Student: The target is an ATP-dependent DNA ligase family protein from TACK group archaea. Its sequence is: MKLKRDYRAELTDTLDLVVVGAFYGRGRKAGIPSSFLMAVYDPERDVFKTVCKVGTGFTDEQLAYANKLIEGYRVDRKPARVESLMKPDFWVEPKVVWEITAAEITLSPIHTCAFNVIERNTGLALRFPRFIRFREDKAAEDATTEKEVIEMYKRQRHAVS

The starting 63-residue minibinder is: MSPEARARWLRGVAERGVDMTDREFDNMAYTLRRVLAARGLGMEDLPPPELADQFARLWRDVQ

Predicted complex (target, then binder):
Amino acid sequence: MKLKRDYRAELTDTLDLVVVGAFYGRGRKAGIPSSFLMAVYDPERDVFKTVCKVGTGFTDEQLAYANKLIEGYRVDRKPARVESLMKPDFWVEPKVVWEITAAEITLSPIHTCAFNVIERNTGLALRFPRFIRFREDKAAEDATTEKEVIEMYKRQRHAVS
Amino acid sequence: MSPEARARWLRGVAERGVDMTDREFDNMAYTLRRVLAARGLGMEDLPPPELADQFARLWRDVQ
């Protein structure tokens, strides 16, 4: 009989996030994108706001395919619909959706998701984000919303306190 | 940023154990400037050691 549950709040759901930028790898992966700036959708303002940089969870084949997917959306300047404090090595038009998991939601001074909502000069970020799978079945506007992330954070905080 | 200021910045972050490429440095300088601006500060409002500390801390946060 399982009477006690782990009362520590952890993210149990995955998130559907939009790729908005990419970062080149180092060493033997120099010049090859190896991590990606991911965003949630704000339908009220029709903008994408950053929430994490994901660089783990890909097989080699998945990473190659991830780079193939985003190459067609690579752009020279930050897209008008993207809000970011971070500057990636290159920007990506917000079209490609990936499923991401993470351990928890934390406060962050470098992401724009929920910036100034919970705490001043601070947004929300995913801690230990991992790539799960591609969501070629979803449009960018079907991505996890900023409000959903705020509610996840609040539930996480209440469960711990 | 002048070449001299850039060199001072790179030395400061290297002294704190942060190794980055020129492109990574430029991206992080952009990020730090915007983070400081949200707080009502410019790069010039912090002493160089404190600025290097903030830079190194921010760099580790984005990894």

What is the site like?

Tutor: It is mostly loops. The target offers hydrophobic Leu85, Met86, Pro109 and Ile110, alongside charged Arg26, Lys87 and Asp89. All structures and outcomes here are computed predictions, untested by experiment.

Student: In binder helix 2, Asn27 hydrogen-bonds to target Asp89 and the Lys87 backbone, while the binder's terminal Gln63 grazes target Lys53. Good or bad for binding: Asn27 to Gln with Gln63 to Glu?

Tutor: Neither, as modelled, so the start remains the current lead. Gln27 keeps both bonds and reaches target Phe23, while Glu63 makes little contact. The pose shifts, and gains and losses elsewhere may cancel.

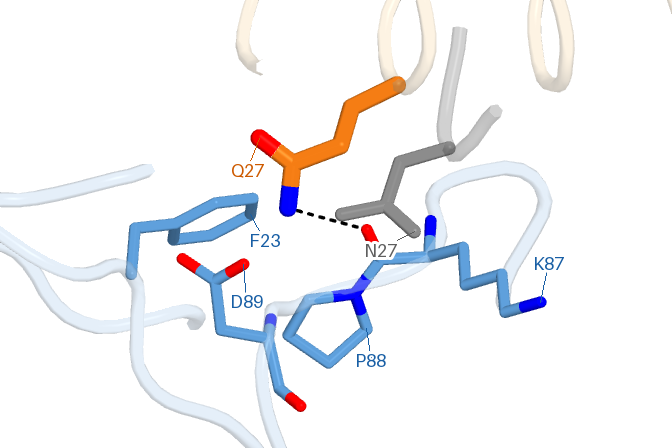
Asn27 to Gln, old side chain gray and new orange, with target Phe23, Lys87 and Asp89 in blue. Each close-up shows one of several predicted models, with close polar atoms joined by dashes; the discussion ignores those that don't recur across predictions.

Student: Binder Tyr30 rests against target Met86 and Lys87. How would you categorise Tyr30 to Phe with Asn27 to Asp?

Tutor: Strongly affinity-reducing in the prediction. No reliable pose emerges. Asp27 may repel target Asp89, though the lost tyrosine hydroxyl could also matter.

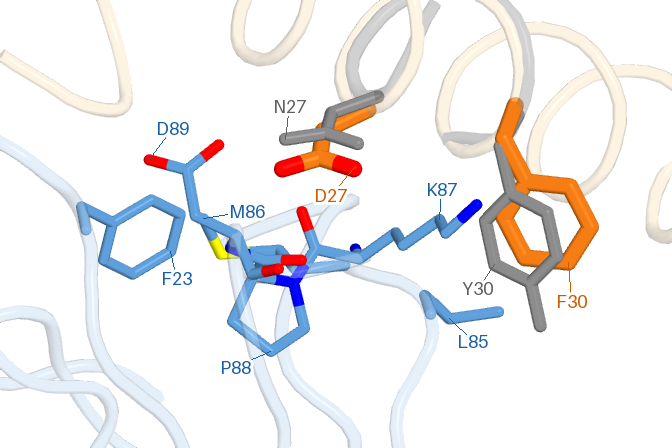
Tyr30 to Phe and Asn27 to Asp, overlaid on the lead's pose near target Met86, Lys87 and Asp89.

Student: Binder Arg34 lies against target Leu85. What is the impact of Arg34 to Lys with Asn27 to Glu?

Tutor: Predicted binding strength falls sharply, leaving the placement uncertain. Again an acid near target Asp89 is suspect, but neither swap is isolated.

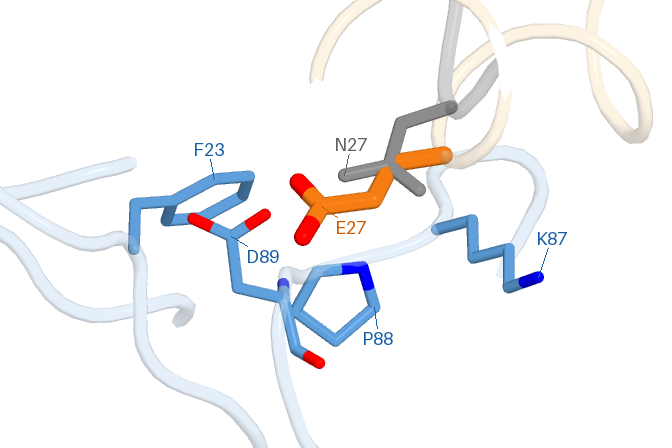
Asn27 to Glu, overlaid on the lead's pose near target Lys87 and Asp89.

Student: Binder Thr31 touches target Met86. Is Thr31 to Tyr with Arg34 to Tyr an improvement?

Tutor: No, a large predicted step backward, without a dependable pose. Two bulky rings may crowd the target loop.

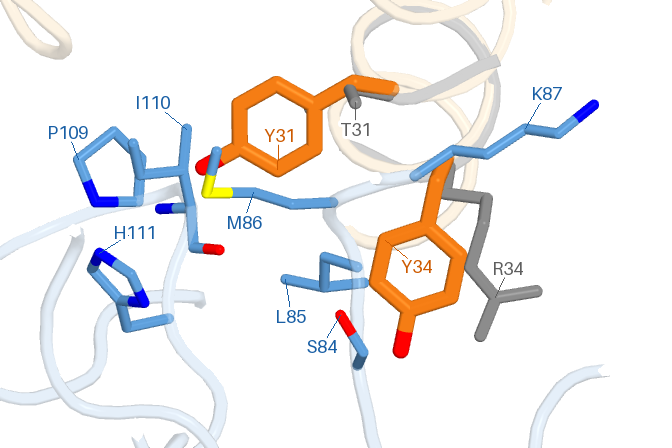
Thr31 to Tyr and Arg34 to Tyr, overlaid on the lead's pose near target Leu85, Met86 and Ile110.

Student: Is Arg34 to Asn alone, beside target Leu85, good or bad?

Tutor: Very good for predicted binding, and this variant becomes the current lead. Asn34 still touches Leu85 and adds a hydrogen bond to its backbone, while binder Thr31 gains one to the target's Lys87 backbone. A short amide seems well matched to this exposed main chain.

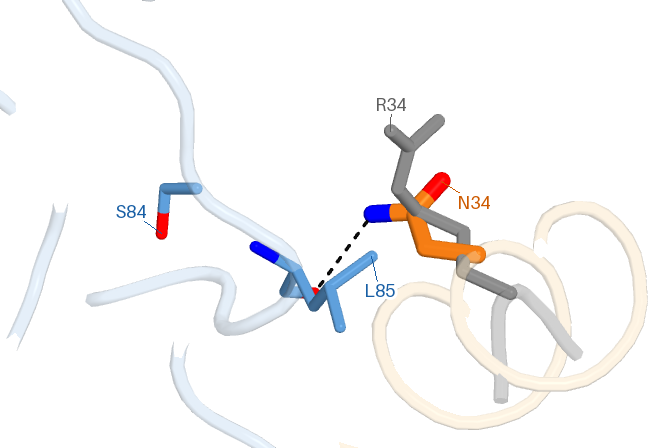
Arg34 to Asn beside target Ser84 and Leu85.

Student: Binder Arg39 contacts target Asn121. In helix 3, Val62 touches target Met86, and its backbone bonds to target Lys53. How would you categorise Arg39 to Lys with Val62 to Ala?

Tutor: Strongly affinity-reducing, as computed. With no trustworthy pose, the contacts cannot explain why.

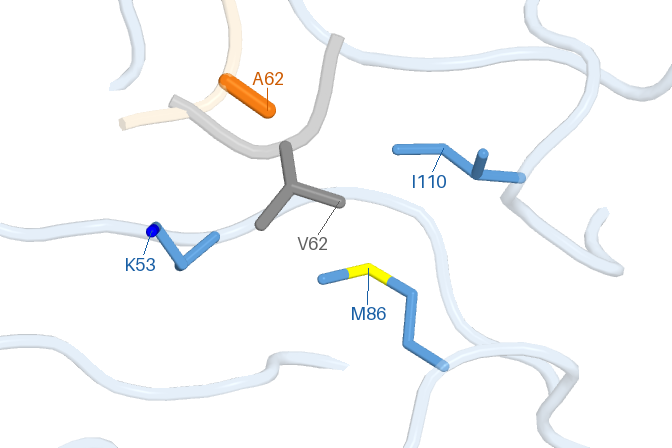
Val62 to Ala, overlaid on the lead's pose near target Lys53, Met86 and Ile110.

Student: Binder Arg23 lies against target Tyr24 and Asp89. How does Arg23 to Tyr affect binding?

Tutor: Predicted strength drops steeply. The pose shifts, and Tyr23 only brushes Asp89. That acid probably favors a flexible, positive partner over a neutral ring.

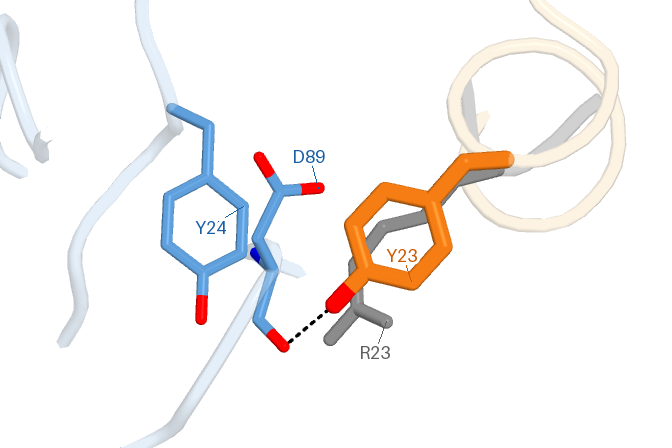
Arg23 to Tyr beside target Tyr24 and Asp89.

Student: Binder Tyr30 now touches target Lys87, and Asp61 in helix 3 skims target Pro109 and Ile110. Does Tyr30 to Glu with Asp61 to Leu improve on the current lead?

Tutor: Yes, a predicted improvement, and both swaps carry forward. Glu30 stays against Lys87, and Leu61 settles onto Pro109. Charge complementarity, hydrophobic packing or both may outweigh a lost hydrogen bond between binder Asn27 and Lys87.

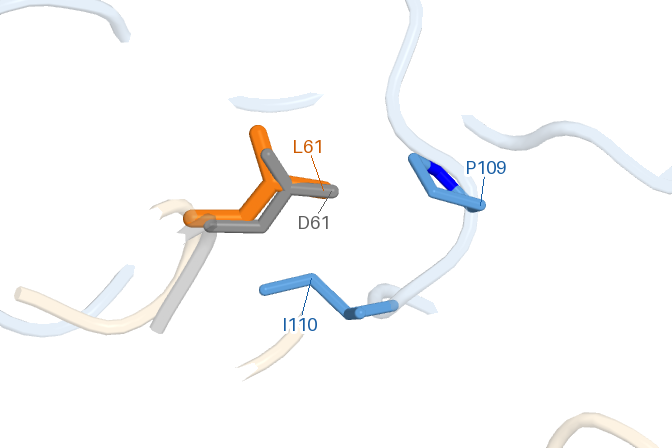
Asp61 to Leu beside target Pro109 and Ile110.

Student: Binder Glu24 forms a salt bridge with target Arg26, and Asn27 still bonds to target Asp89. Good or bad: Glu24 to Asp with Asn27 to Gly?

Tutor: Bad, in the prediction. Asp24 keeps the bridge but sits near the like-charged Asp89. Gly27 loses the hydrogen bond and may loosen the helix.

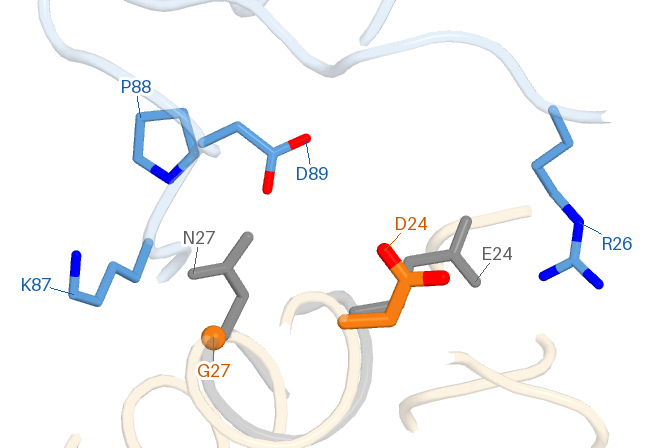
Asn27 to Gly and Glu24 to Asp near target Arg26, Lys87 and Asp89.

Student: Met20, in a binder loop, grazes target Arg26, the partner of Glu24. Which category fits Met20 to His with Glu24 to Lys?

Tutor: Strongly affinity-reducing, as modelled, with no convincing pose. Lys24 probably turns attraction to Arg26 into repulsion.

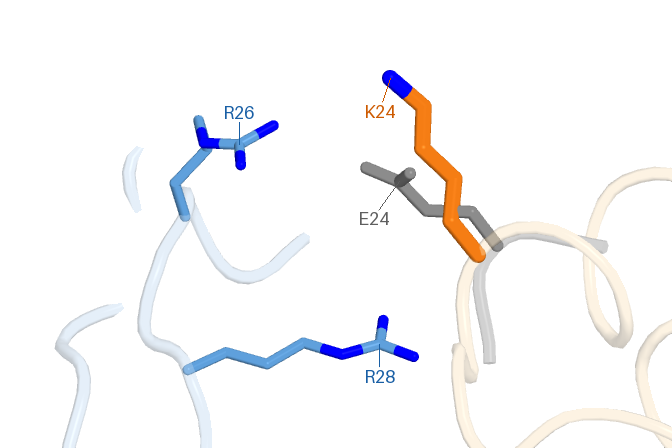
Glu24 to Lys near target Arg26 and Arg28.

Student: Leu10, in binder helix 1, has no steady target contact. What is the impact of Leu10 to Met with Met20 to Ala?

Tutor: Predicted binding strength increases, making this the current lead. Met10 still has no steady contact, and Ala20 only skims target Arg26, so the contacts leave the gain unexplained.

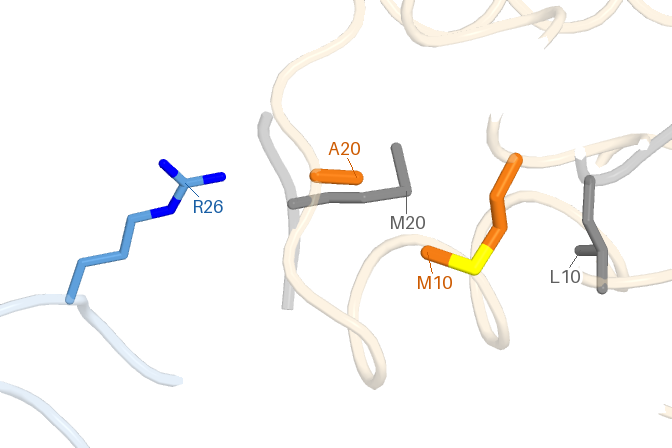
Met20 to Ala and Leu10 to Met, with target Arg26.

Student: Binder loop residue Thr21 brushes target Arg26, and Asn34 bonds to the target's Leu85 backbone. Is Thr21 to Val with Asn34 to Met an improvement?

Tutor: No, a large predicted setback, with no settled pose. Methionine's side chain cannot replace that hydrogen bond, a plausible cause, though Val21 may contribute.

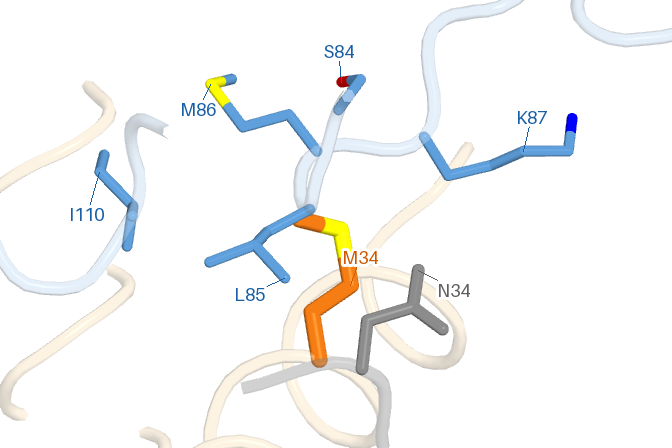
Asn34 to Met, overlaid on the lead's pose near target Ser84, Leu85 and Met86.

Student: Back to the binder residues touching target Asn121 and Met86: is Arg39 to Phe with Val62 to Ile good or bad?

Tutor: Very bad for modelled binding. Poor fit of the new side chains is possible, but there is no reliable pose to show it.

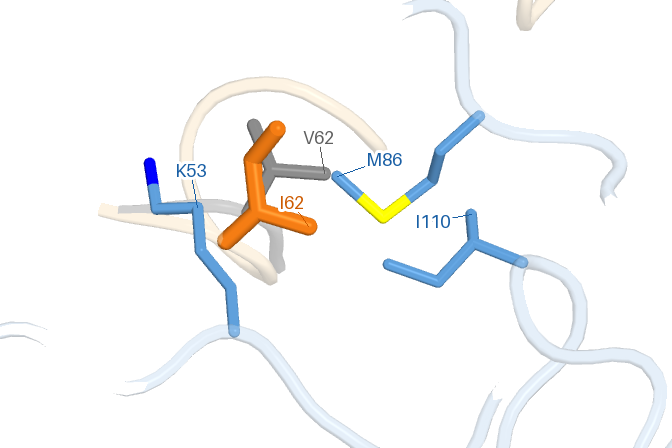
Val62 to Ile, overlaid on the lead's pose near target Lys53, Met86 and Ile110.

Student: How would you categorise Val62 to Ser alone, at that Met86 contact?

Tutor: Affinity-neutral in the prediction, so the current lead stays. Ser62 loses the packing but keeps its backbone bond to target Lys53, suggesting that valine's side chain is dispensable.

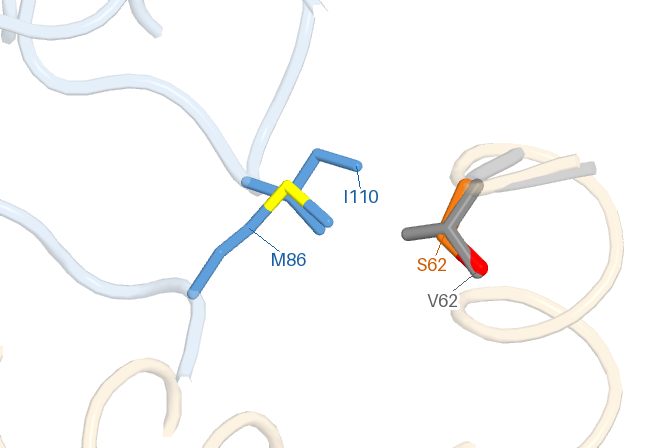
Val62 to Ser near target Met86 and Ile110.

Student: Binder Arg23 and Glu24 form salt bridges with target Asp89 and Arg26, respectively. What does Arg23 to Glu with Glu24 to Arg do?

Tutor: Expected binding strength decreases. Both bridges vanish, as does another from binder Asp19 to Arg26, and Arg24 meets a like charge. Net charge is unchanged, so placement appears to be what matters.

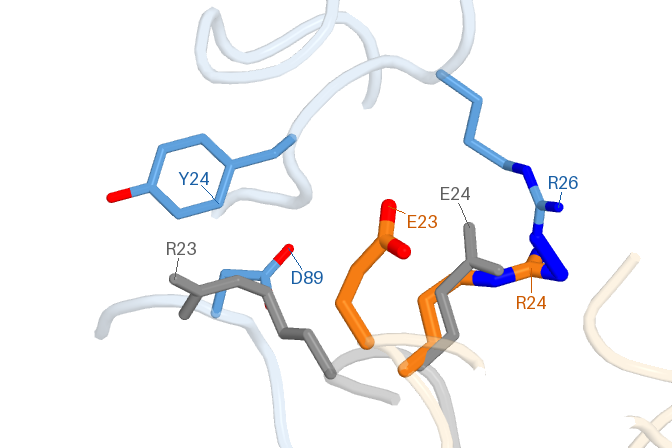
Arg23 to Glu and Glu24 to Arg near target Tyr24, Arg26 and Asp89.

Student: Trp9, in binder helix 1, lacks steady target contact, while Thr31 touches target Met86 and bonds to the Lys87 backbone. Is Trp9 to Leu with Thr31 to Leu an improvement?

Tutor: Yes, as predicted, and it becomes the current lead. Leu31 trades that bond for packing against target Leu85, Met86 and Ile110, while Leu9 makes no steady contact. Binder Asn27 regains a bond to Lys87, and binder Leu61 takes over from Leu58 against Ile110. Filling the hydrophobic patch probably helps, although the swaps are not separated.

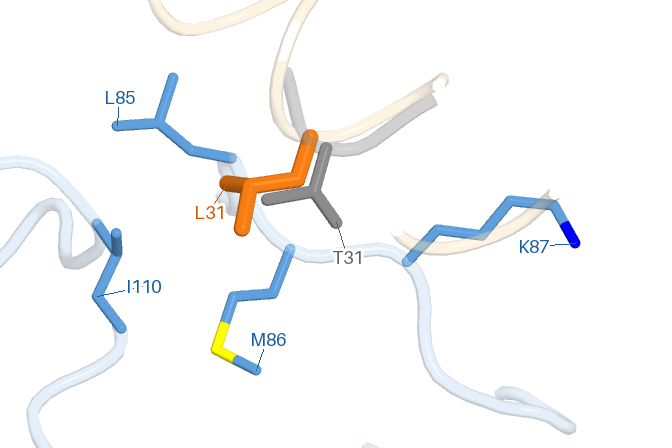
Thr31 to Leu among target Leu85, Met86, Lys87 and Ile110.

Student: Binder Ala20 skims target Arg26, and Glu30 leans on target Lys87. Good or bad: Ala20 to Glu with Glu30 to Pro?

Tutor: Very bad, as computed, with no dependable placement. Proline lacks a backbone hydrogen-bond donor and may disrupt helix 2.

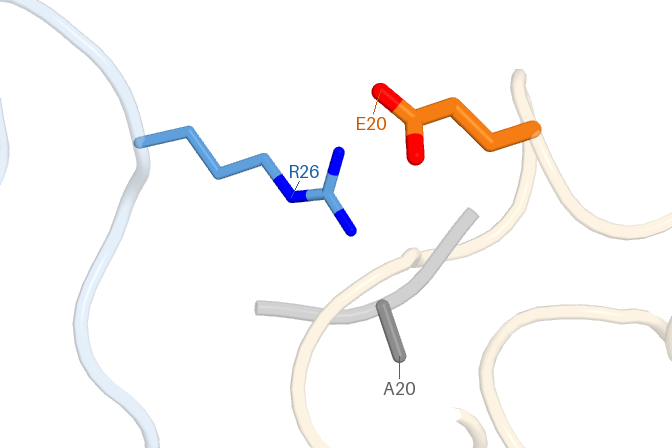
Ala20 to Glu, overlaid on the lead's pose near target Arg26.

Student: Binder Arg39 touches target Asn121, and Leu61 covers target Pro109 and Ile110. How would you categorise Arg39 to Met with Leu61 to Met?

Tutor: Affinity-neutral, as modelled, so neither is kept. Both methionines preserve those contacts, suggesting that a long nonpolar chain can serve at each position.

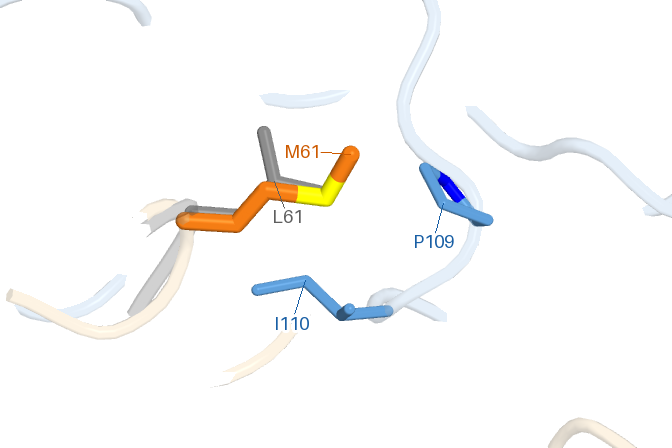
Leu61 to Met beside target Pro109 and Ile110.

Student: Which design is best overall?

Tutor: The one carrying Trp9 to Leu, Leu10 to Met, Met20 to Ala, Tyr30 to Glu, Thr31 to Leu, Arg34 to Asn and Asp61 to Leu. It ranks far above the start, with a confidently predicted interface: MSPEARARLMRGVAERGVDATDREFDNMAELLRNVLAARGLGMEDLPPPELADQFARLWRLVQ

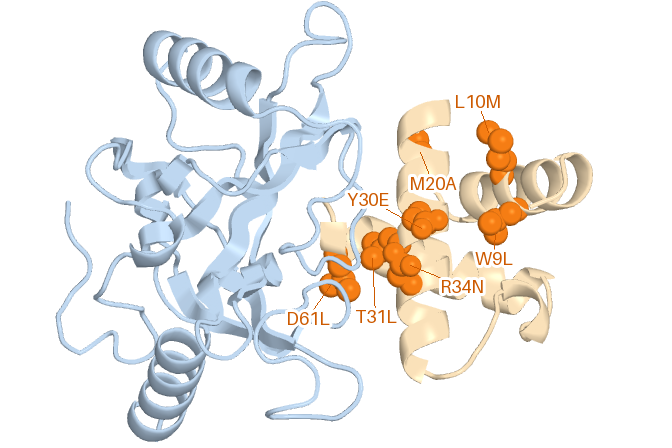
The final complex, target pale blue and binder pale orange, with side chains that differ from the start as orange spheres.

Student: What does this target want from a binder?

Tutor: The predictions favor an interface carried by helix 2. It needs matched charges: Arg23 facing target Asp89, and Glu24, with loop residue Asp19, facing target Arg26. Neutral amides suit binder positions 27 and 34, bonding to target Lys87, Asp89 and the Leu85 backbone. Aliphatic side chains at binder 31 and 61 cover the hydrophobic patch, and Glu30 suits target Lys87, though that evidence comes from paired swaps.

The predictions discourage reversed charges at binder 23 and 24 and tyrosine at 23. More tentatively, they argue against acids or glycine at 27, proline at 30, paired aromatic rings at 31 and 34, and giving up the amide at 34.